# A nanobody against a Hymenobacter DUF4397 protein

The target is a DUF4397 domain-containing protein from Hymenobacter.

Target sequence: MRLHYAALFSFLLLTGCDTDVAPKPADDFVGPIQVQALESREGQTRKLYLNFQDQGQYACSNYGLGTRYERANNQLNFAFTGVVVPSGFCLTSTGPARASFDISEFGAGTYSLRLQAGSRSTTGTLEIQKDLLRITSNDPSIVKAPLPELRFMPKNIVWGYATTMLPQAQASVSVLRDSLQRLGATPTTLTPGVYSQFTIAANGLPEPPQVSAGARALLLLANYSGSPERIQAYVKRANAATPGLNLWLNTSGI

Starting nanobody, numbered sequentially rather than by an antibody scheme: QLQLVESGGGLVQPGGSLRLSCEASGFSVFIAFTGWYRQAPGKQRELVAFIAFFGKTSYADSVKGRFTISRDNAKNTVYLQMNSLRPEDTAIYYCATELIDTYNSEELVAYWGKGTPVTVSS

A model of the two together, with the target as the first chain:
């Protein structure tokens, strides 16, 4: 950038600070935009979302990505318009700006994506199959899909973790699995791949959670078609009965 | 009519456990940024835990390993499981969320619950 101003001191006023950092009217987000599909199990049904985020690092992790969305048949148009500052509270960790769009009513098939990031644009595809979804972008410098495949979670899956930092509570962890099996939560595996909840490794089990040094974790993945309230009641009793145990089970798919 | 309703607070002895619930209506907790804040008497409101789009969670250092935030999308509810409670955890606990409004002006809209009191004392 050639500076017209002869005095170097004026760079702080004309070129160094305010002049070089003039606001841009078209896009104040940090590209490329990242897209990822998400699945939420809601009992016997599910919701699917397209989630977009920029590459910015903002003071709060709940910044919004301004986006205009239009659908015409099987063409989906997204135009990213800027960054939206949180209005109510600040989640204290830094993070990018995000937006999410409900695609739950989309049937199986291939949808074309039109993706506009300020003055730049690209295209891509969204392919929805029986057991998975795939996203492509034709220009990852504009919009990228670093996790392009999402596997769908089957019905009737209970999953979660039991962690403990206390040696005497470790015997209780193995009893937890037996207790859940007596409630009808039968151990199972899933097809390896990326799910919204976790990544399933080659052995068919979730990758373990990050735990504090000295803690132990028991991974729980089971088929269960009974009452989710019975599982959650057990979780409450187990956590209350065993100091130092942290049992968490997700029943949103039941 | 967007609402957040907290429940599950009360009086508990040190070392005890409570589970707070935040039931949402008028929007889905899955696509929202949802957090639990607390405010002790004479202190500023502080973030305790949050859960984001992908289930990513974050905790204040003072509660890590003792508190777990989670959600049940079928019940549209966010939970805060509080174990190994200490007198220092005594506060009013608030659920809060923010949503992007892509239909009106692409602005975030903040919603707060009325709070549920938690007292930890012998």
């Amino acid at each position: 950038m050639r500076l017209h101003y002869a005095a170097l001191f004026s760079f702080l006023l004309l070129t160094g600070c305010d002049t070089d950092v003039a606001p841009k009217p078209a896009d104040d987000f940090v590209g490329p935009i990242q897209v990822q599909a998400l699945e939420s199990r809601e009992g016997q049904t599910r919701k699917l979302y397209l989630n977009f985020q920029d590459q910015g690092q903002y003071a709060c992790s709940n910044y919004g990505l301004g986006t205009r969305y239009e659908r015409a048949n099987n063409q989906l148009n997204f135009a990213f318009t800027g960054v939206v500052v949180p209005s109510g509270f600040c989640l204290t960790s830094t993070g990018p700006a995000r937006a999410s769009f409900d695609i739950s009513e989309f049937g199986a098939g291939t949808y074309s994506l039109r993706l506009q990031a300020g003055s730049r644009s690209t295209t891509g595809t969204l392919e929805i199959q029986k057991d998975l979804l795939r996203i492509t972008s034709n220009d990852p410098s504009i919009v990228k899909a670093p996790l392009p495949e999402l596997r769908f979670m089957p019905k009737n899956i209970v999953w979660g973790y039991a962690t403990t930092m206390l040696p005497q509570a470790q015997a209780s962890v193995s009893v937890l699995r037996d207790s859940l099996q007596r409630l009808g939560a039968t151990p199972t595996t899933l097809t390896p791949g990326v799910y919204s909840q976790f990544t399933i490794a080659a052995n068919g089990l979730p990758e373990p959670p990050q735990v504090s040094a000295g803690a132990r974790a028991l991974l729980l993945l089971a088929n269960y078609s009974g009452s989710p309230e019975r599982i959650q009641a057990y979780v409450k009793r187990a956590n209350a009965a065993t100091p130092g145990l942290n049992l968490w089970l997700n029943t949103s798919g039941i | 009519q967007l609402q957040l309703v907290e429940s599950g607070g009360g009086l508990v002895q040190p070392g005890g456990s409570l589970r707070l619930s935040c039931e949402a209506s008028g929007f889905s907790v899955f696509i929202a940024f949802t957090g639990w804040y607390r405010q002790a008497p004479g202190k500023q409101r502080e973030l305790v835990a949050f859960i984001a789009f992908f289930g990513k969670t974050s905790y204040a250092d003072s509660v890590k390993g003792r508190f777990t935030i989670s959600r049940d999308n079928a019940k549209n509810t966010v939970y805060l499981q509080m174990n190994s409670l200490r007198p220092e955890d005594t506060a009013i606990y608030y659920c809060a969320t923010e949503l992007i409004d892509t239909y009106n002006s692409e602005e975030l809209v903040a919603y707060w619950g009325k709070g549920t009191p938690v007292t930890v004392s012998s």

All structures and outcomes here come from computation, and none is measured in an experiment.

## Across the three CDR loops

Q: What does F30H, in CDR1, do to the starting nanobody, our first parent?

A: The mutant ranks lower. Histidine is more polar than phenylalanine, but neither design settles into a reliable binding pose, so contacts cannot explain the difference.

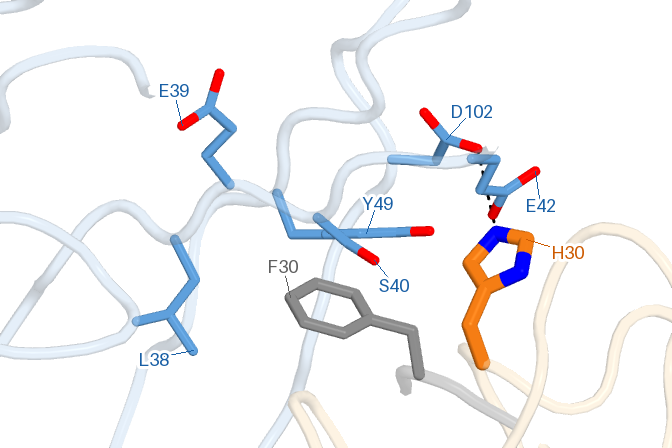
F30H near target Leu38, Glu39, Ser40 and Tyr49, with the old side chain in gray, the new one in orange and target residues in blue. Only one of the repeated predictions is pictured each time, with dashes for its possible hydrogen bonds; the description keeps to bonds found in a majority of the models.

Q: What about two serines, F53S in CDR2 and E98S in CDR3?

A: Predicted affinity decreases, and the parent stays. The binder gives up an aromatic ring and a negative charge together, with no trustworthy pose to show which matters.

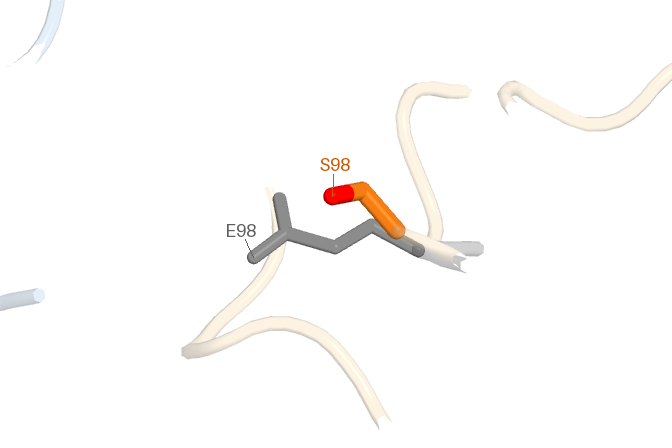
E98S, with the old binder laid onto the new pose and no target residue near enough to draw.

Q: How does F33T, in CDR1, compare?

A: It ranks higher and becomes the parent. The nanobody now has a well-defined pose, with its Thr33 resting against target Asn62. A reasonable inference is that threonine fits a space too tight for a phenyl ring.

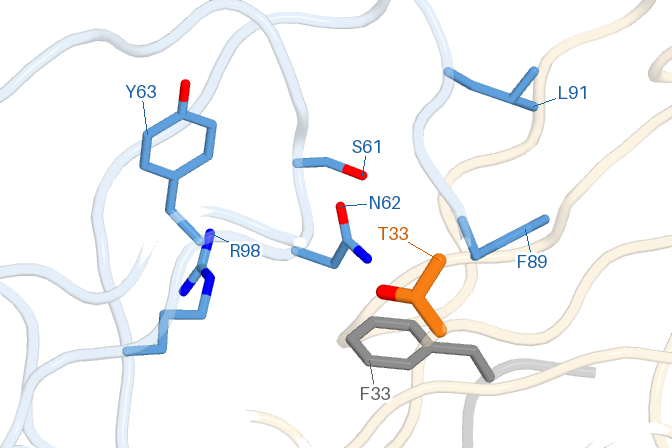
F33T among target Ser61, Asn62, Phe89 and Leu91.

Q: With Thr33 in place, what follows from S58I in CDR2 plus E106M in CDR3?

A: Predicted affinity decreases sharply, and the pose becomes uncertain. In the parent, binder Ser58 has no lasting contact, while Glu106 forms a salt bridge with target Arg68 and a hydrogen bond to target Thr81. Methionine cannot reproduce that polar pairing, a plausible cause, although Ile58 may also contribute.

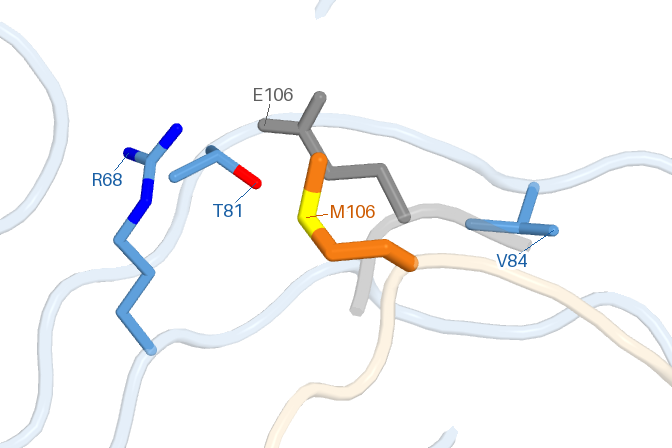
E106M beside target Arg68, Thr81 and Val84.

Q: Suppose S28F in CDR1 is paired with K56S in CDR2?

A: This mutant ranks far lower and cannot be placed reliably. The parent's Ser28 only brushes target Glu42 and Tyr49, and its Lys56 hydrogen-bonds to target Ser93. A ring may crowd the first site, or a short serine may fail to reach the second.

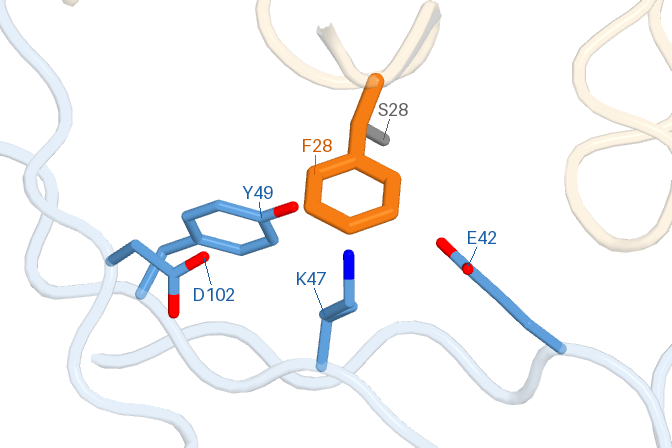
S28F laid onto the parent's pose, near target Glu42, Lys47 and Tyr49.

Q: What happens with A96R, at the base of CDR3?

A: There is a large decrease in predicted affinity. Binder Ala96 sits against target Phe89, whereas the mutant has no dependable pose. A methyl group suits that nonpolar ring, and long, charged arginine probably finds too little room.

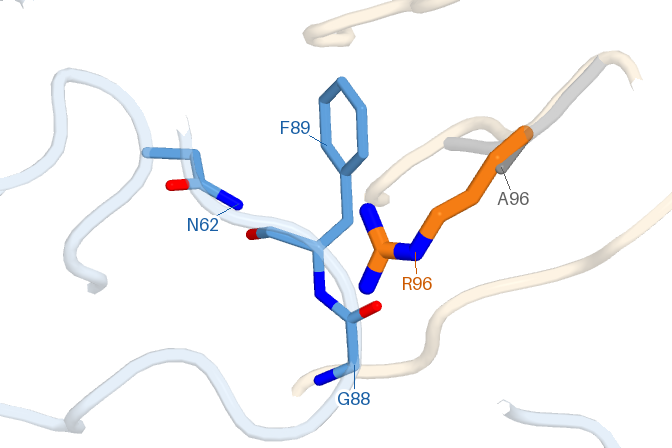
A96R overlaid on the parent's pose, with target Asn62, Gly88 and Phe89.

Q: And F30A in CDR1 together with D101Y in CDR3?

A: The pair ranks much lower, with its placement unresolved. The parent's Phe30 lies across target Leu38, Glu39, Ser40 and Tyr49, a strand surface that alanine is too small to cover. Binder Asp101 has no steady partner, so the lost ring is the likelier cause, but the added tyrosine cannot be excluded.

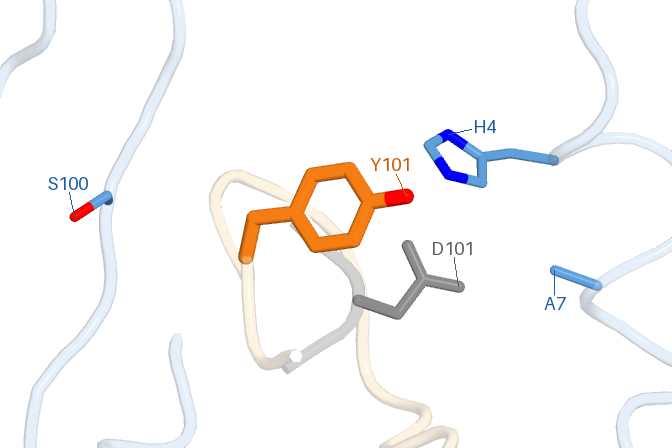
D101Y laid onto the parent's pose, with target His4, Ala7 and Ser100.

## The CDR2 face

Q: How does F53W, one aromatic residue for another, fare?

A: Predicted affinity decreases. Binder Phe53 leans on target Arg98, and with tryptophan the pose is no longer clear. Both rings can pair with arginine in principle, so the larger size or different shape may be the difficulty.

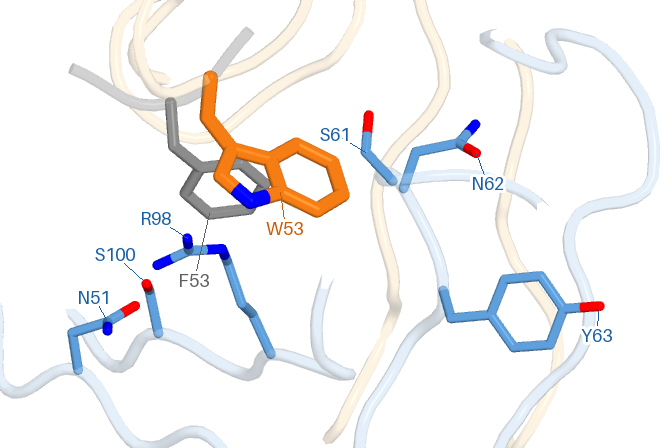
F53W near target Asn51, Arg98 and Ser100.

Q: What is the effect of F50L?

A: The rank is about unchanged, and the parent keeps Phe50. That ring touches target Ser61, Leu91 and Ser93, while leucine touches target Phe89 and Leu91.

Elsewhere, binder Tyr37 gains a hydrogen bond to the backbone of target Gly88, and binder Ser58 meets target Leu91. Binder Glu98 trades a hydrogen bond to target Asn62 for contact with target Ser87. The gains and losses appear to balance.

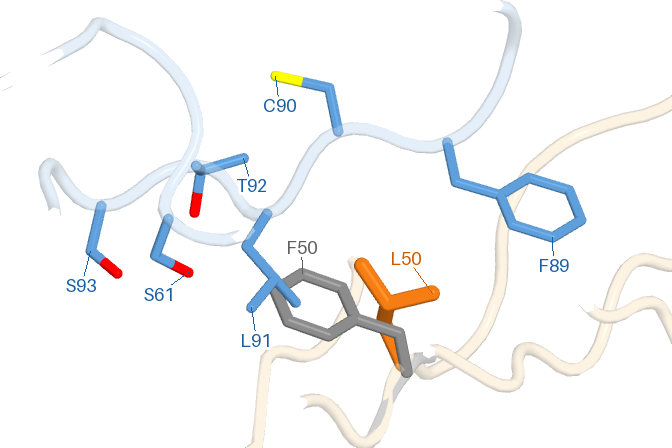
F50L facing target Ser61, Phe89, Leu91 and Ser93.

Q: What does a negative charge, introduced by S58D, do here?

A: Predicted affinity increases greatly, making this mutant the parent. Where serine had no lasting contact, binder Asp58 nestles against target Leu91, Thr92 and Ser93, and hydrogen-bonds to both the backbone and side chains of the latter two. A carboxylate can accept bonds from backbone amides and hydroxyls alike, which probably explains its fit to this uncharged loop.

Binder Tyr37 also gains a hydrogen bond to the backbone of target Phe89. The binder's Lys56 now packs against target Ser93, its Phe50 loses that contact, and its Glu98 settles against target Ser87.

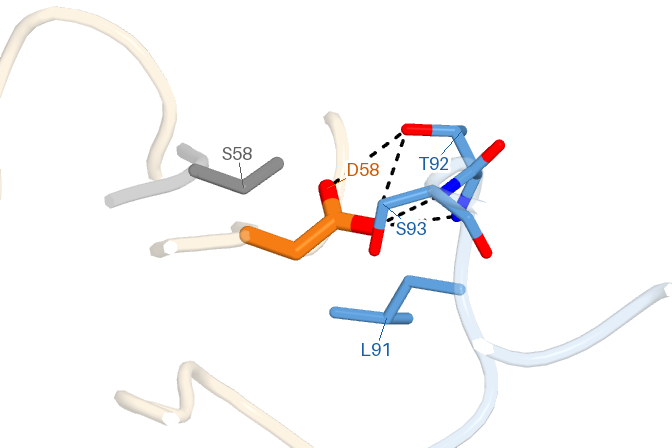
S58D alongside target Leu91, Thr92 and Ser93.

## The CDR1 and CDR3 surfaces

Q: On the parent carrying Thr33 and Asp58, what do the CDR1 replacements S28M and T33F do?

A: The mutant ranks far lower and loses its defined pose. In this parent, Ser28 hydrogen-bonds to target Tyr49, and Thr33 contacts target Asn62 and Phe89. The result agrees with the earlier preference for threonine over phenylalanine, but methionine also removes a hydroxyl, so the two effects cannot be separated.

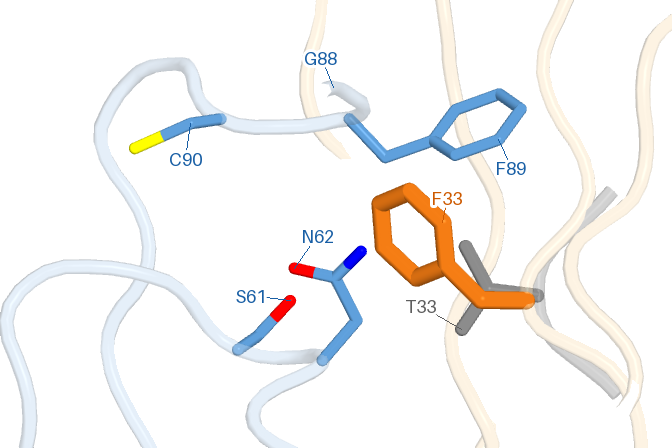
T33F laid onto the parent's pose, near target Asn62, Gly88 and Phe89.

Q: Where do I100L and T102H, both in CDR3, leave the design?

A: It ranks higher, and both replacements pass into the parent. Binder Ile100 only grazes target Gly64, Leu65 and Gly66, whereas Leu100 packs against target Val84 and Ala99. Binder position 102 makes no steady contact as either residue. Leucine's shape may suit that hydrophobic patch, though neither replacement is tested alone.

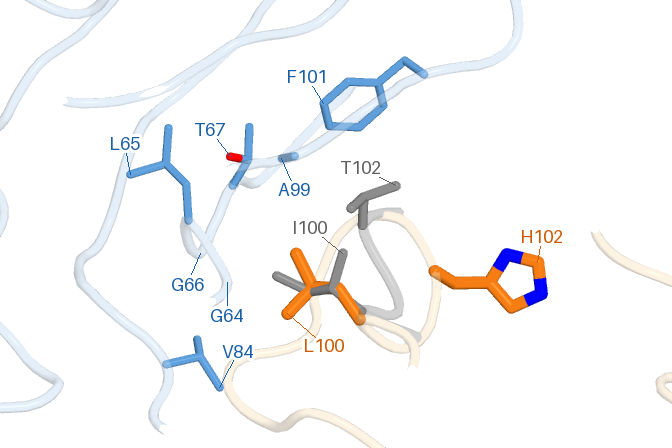
I100L and T102H with target Gly64, Leu65, Gly66, Val84 and Ala99.

Q: Back in CDR1, what about S28P by itself?

A: Predicted affinity decreases steeply, and no reliable pose remains. The parent's Ser28 now hydrogen-bonds to both target Glu42 and Tyr49. Proline has no hydrogen-bond donor and restricts the backbone, so it may cost these bonds, the loop's shape, or both.

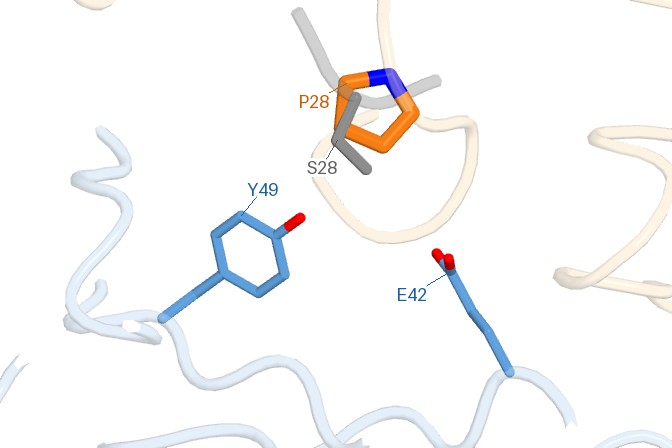
S28P next to target Glu42 and Tyr49.

Q: How does position 33 respond to T33I?

A: Predicted affinity is essentially the same, so Thr33 stays. Both side chains contact target Asn62 and Phe89. The hydroxyl seems dispensable, and what these two residues share, unlike phenylalanine, is a compact, beta-branched shape.

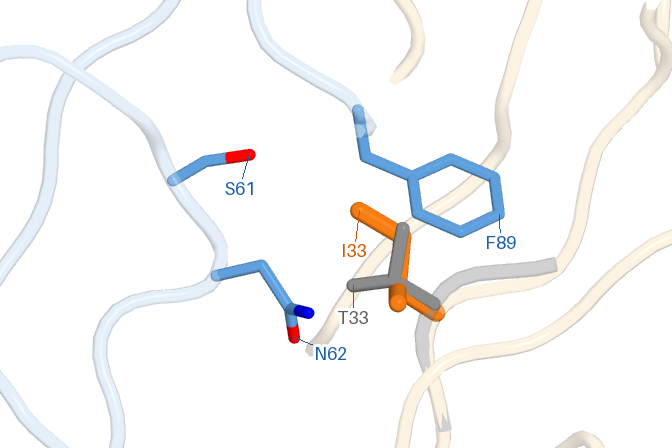
T33I beside target Ser61, Asn62 and Phe89.

Q: What comes of adding a side chain nearby, with G35L?

A: This mutant ranks much lower and is not kept. Binder Gly35 has only glancing contact with target Phe89. Leucine does pack against that ring, but the pose shifts. Binder Lys56 gains a hydrogen bond to target Ser93, while the binder's Phe30 leaves target Leu38, its Thr33 leaves target Asn62, and its Tyr37 loses the bond to target Phe89's backbone. Glycine apparently leaves room that the target's ring needs.

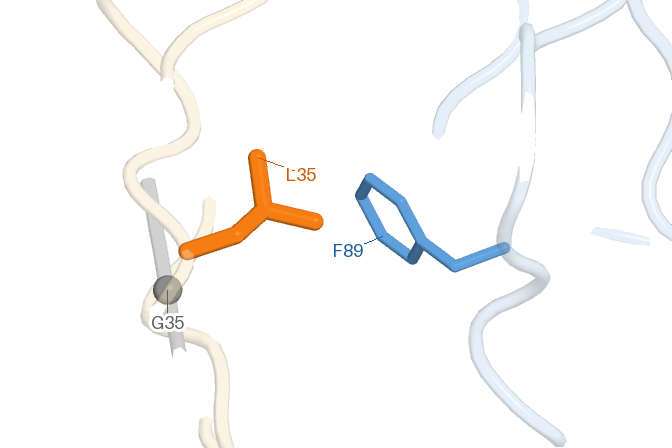
G35L against target Phe89.

## The whole interface

The best design carries F33T, S58D, I100L and T102H. It ranks far higher than the start, and its interface is predicted with confidence.

Final sequence: QLQLVESGGGLVQPGGSLRLSCEASGFSVFIATTGWYRQAPGKQRELVAFIAFFGKTDYADSVKGRFTISRDNAKNTVYLQMNSLRPEDTAIYYCATELLDHYNSEELVAYWGKGTPVTVSS

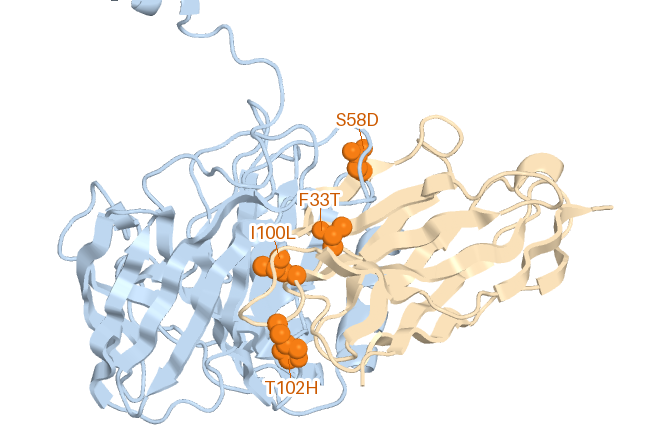
The final complex, with the target in pale blue, the binder in pale orange and side chains that differ from the start as orange spheres.

The predictions favor a binder that cradles the target loop from Pro86 to Ser93. Binder Leu47 and Phe50 offer hydrophobic surface to target Phe89 and Leu91, and leucine serves about equally at 50. Binder Asp58, Tyr37 and Glu98 hydrogen-bond to the loop's backbone, with the clearest evidence for aspartate at 58. Around target Phe89, the binder does best with compact residues: threonine or isoleucine at 33, glycine at 35 and alanine at 96.

On the target's strands, the favored binder presents phenylalanines at 30 and 53 and a small hydrogen-bonding serine at 28. Hydrophobic Leu100 and acidic Glu106 also appear suitable, though that evidence comes from paired replacements, and in the final model Glu106 bonds to target Thr81 without the earlier salt bridge.

The predictions argue against proline at binder position 28, histidine at 30, tryptophan at 53, and bulky residues near target Phe89: phenylalanine at 33, leucine at 35 or arginine at 96.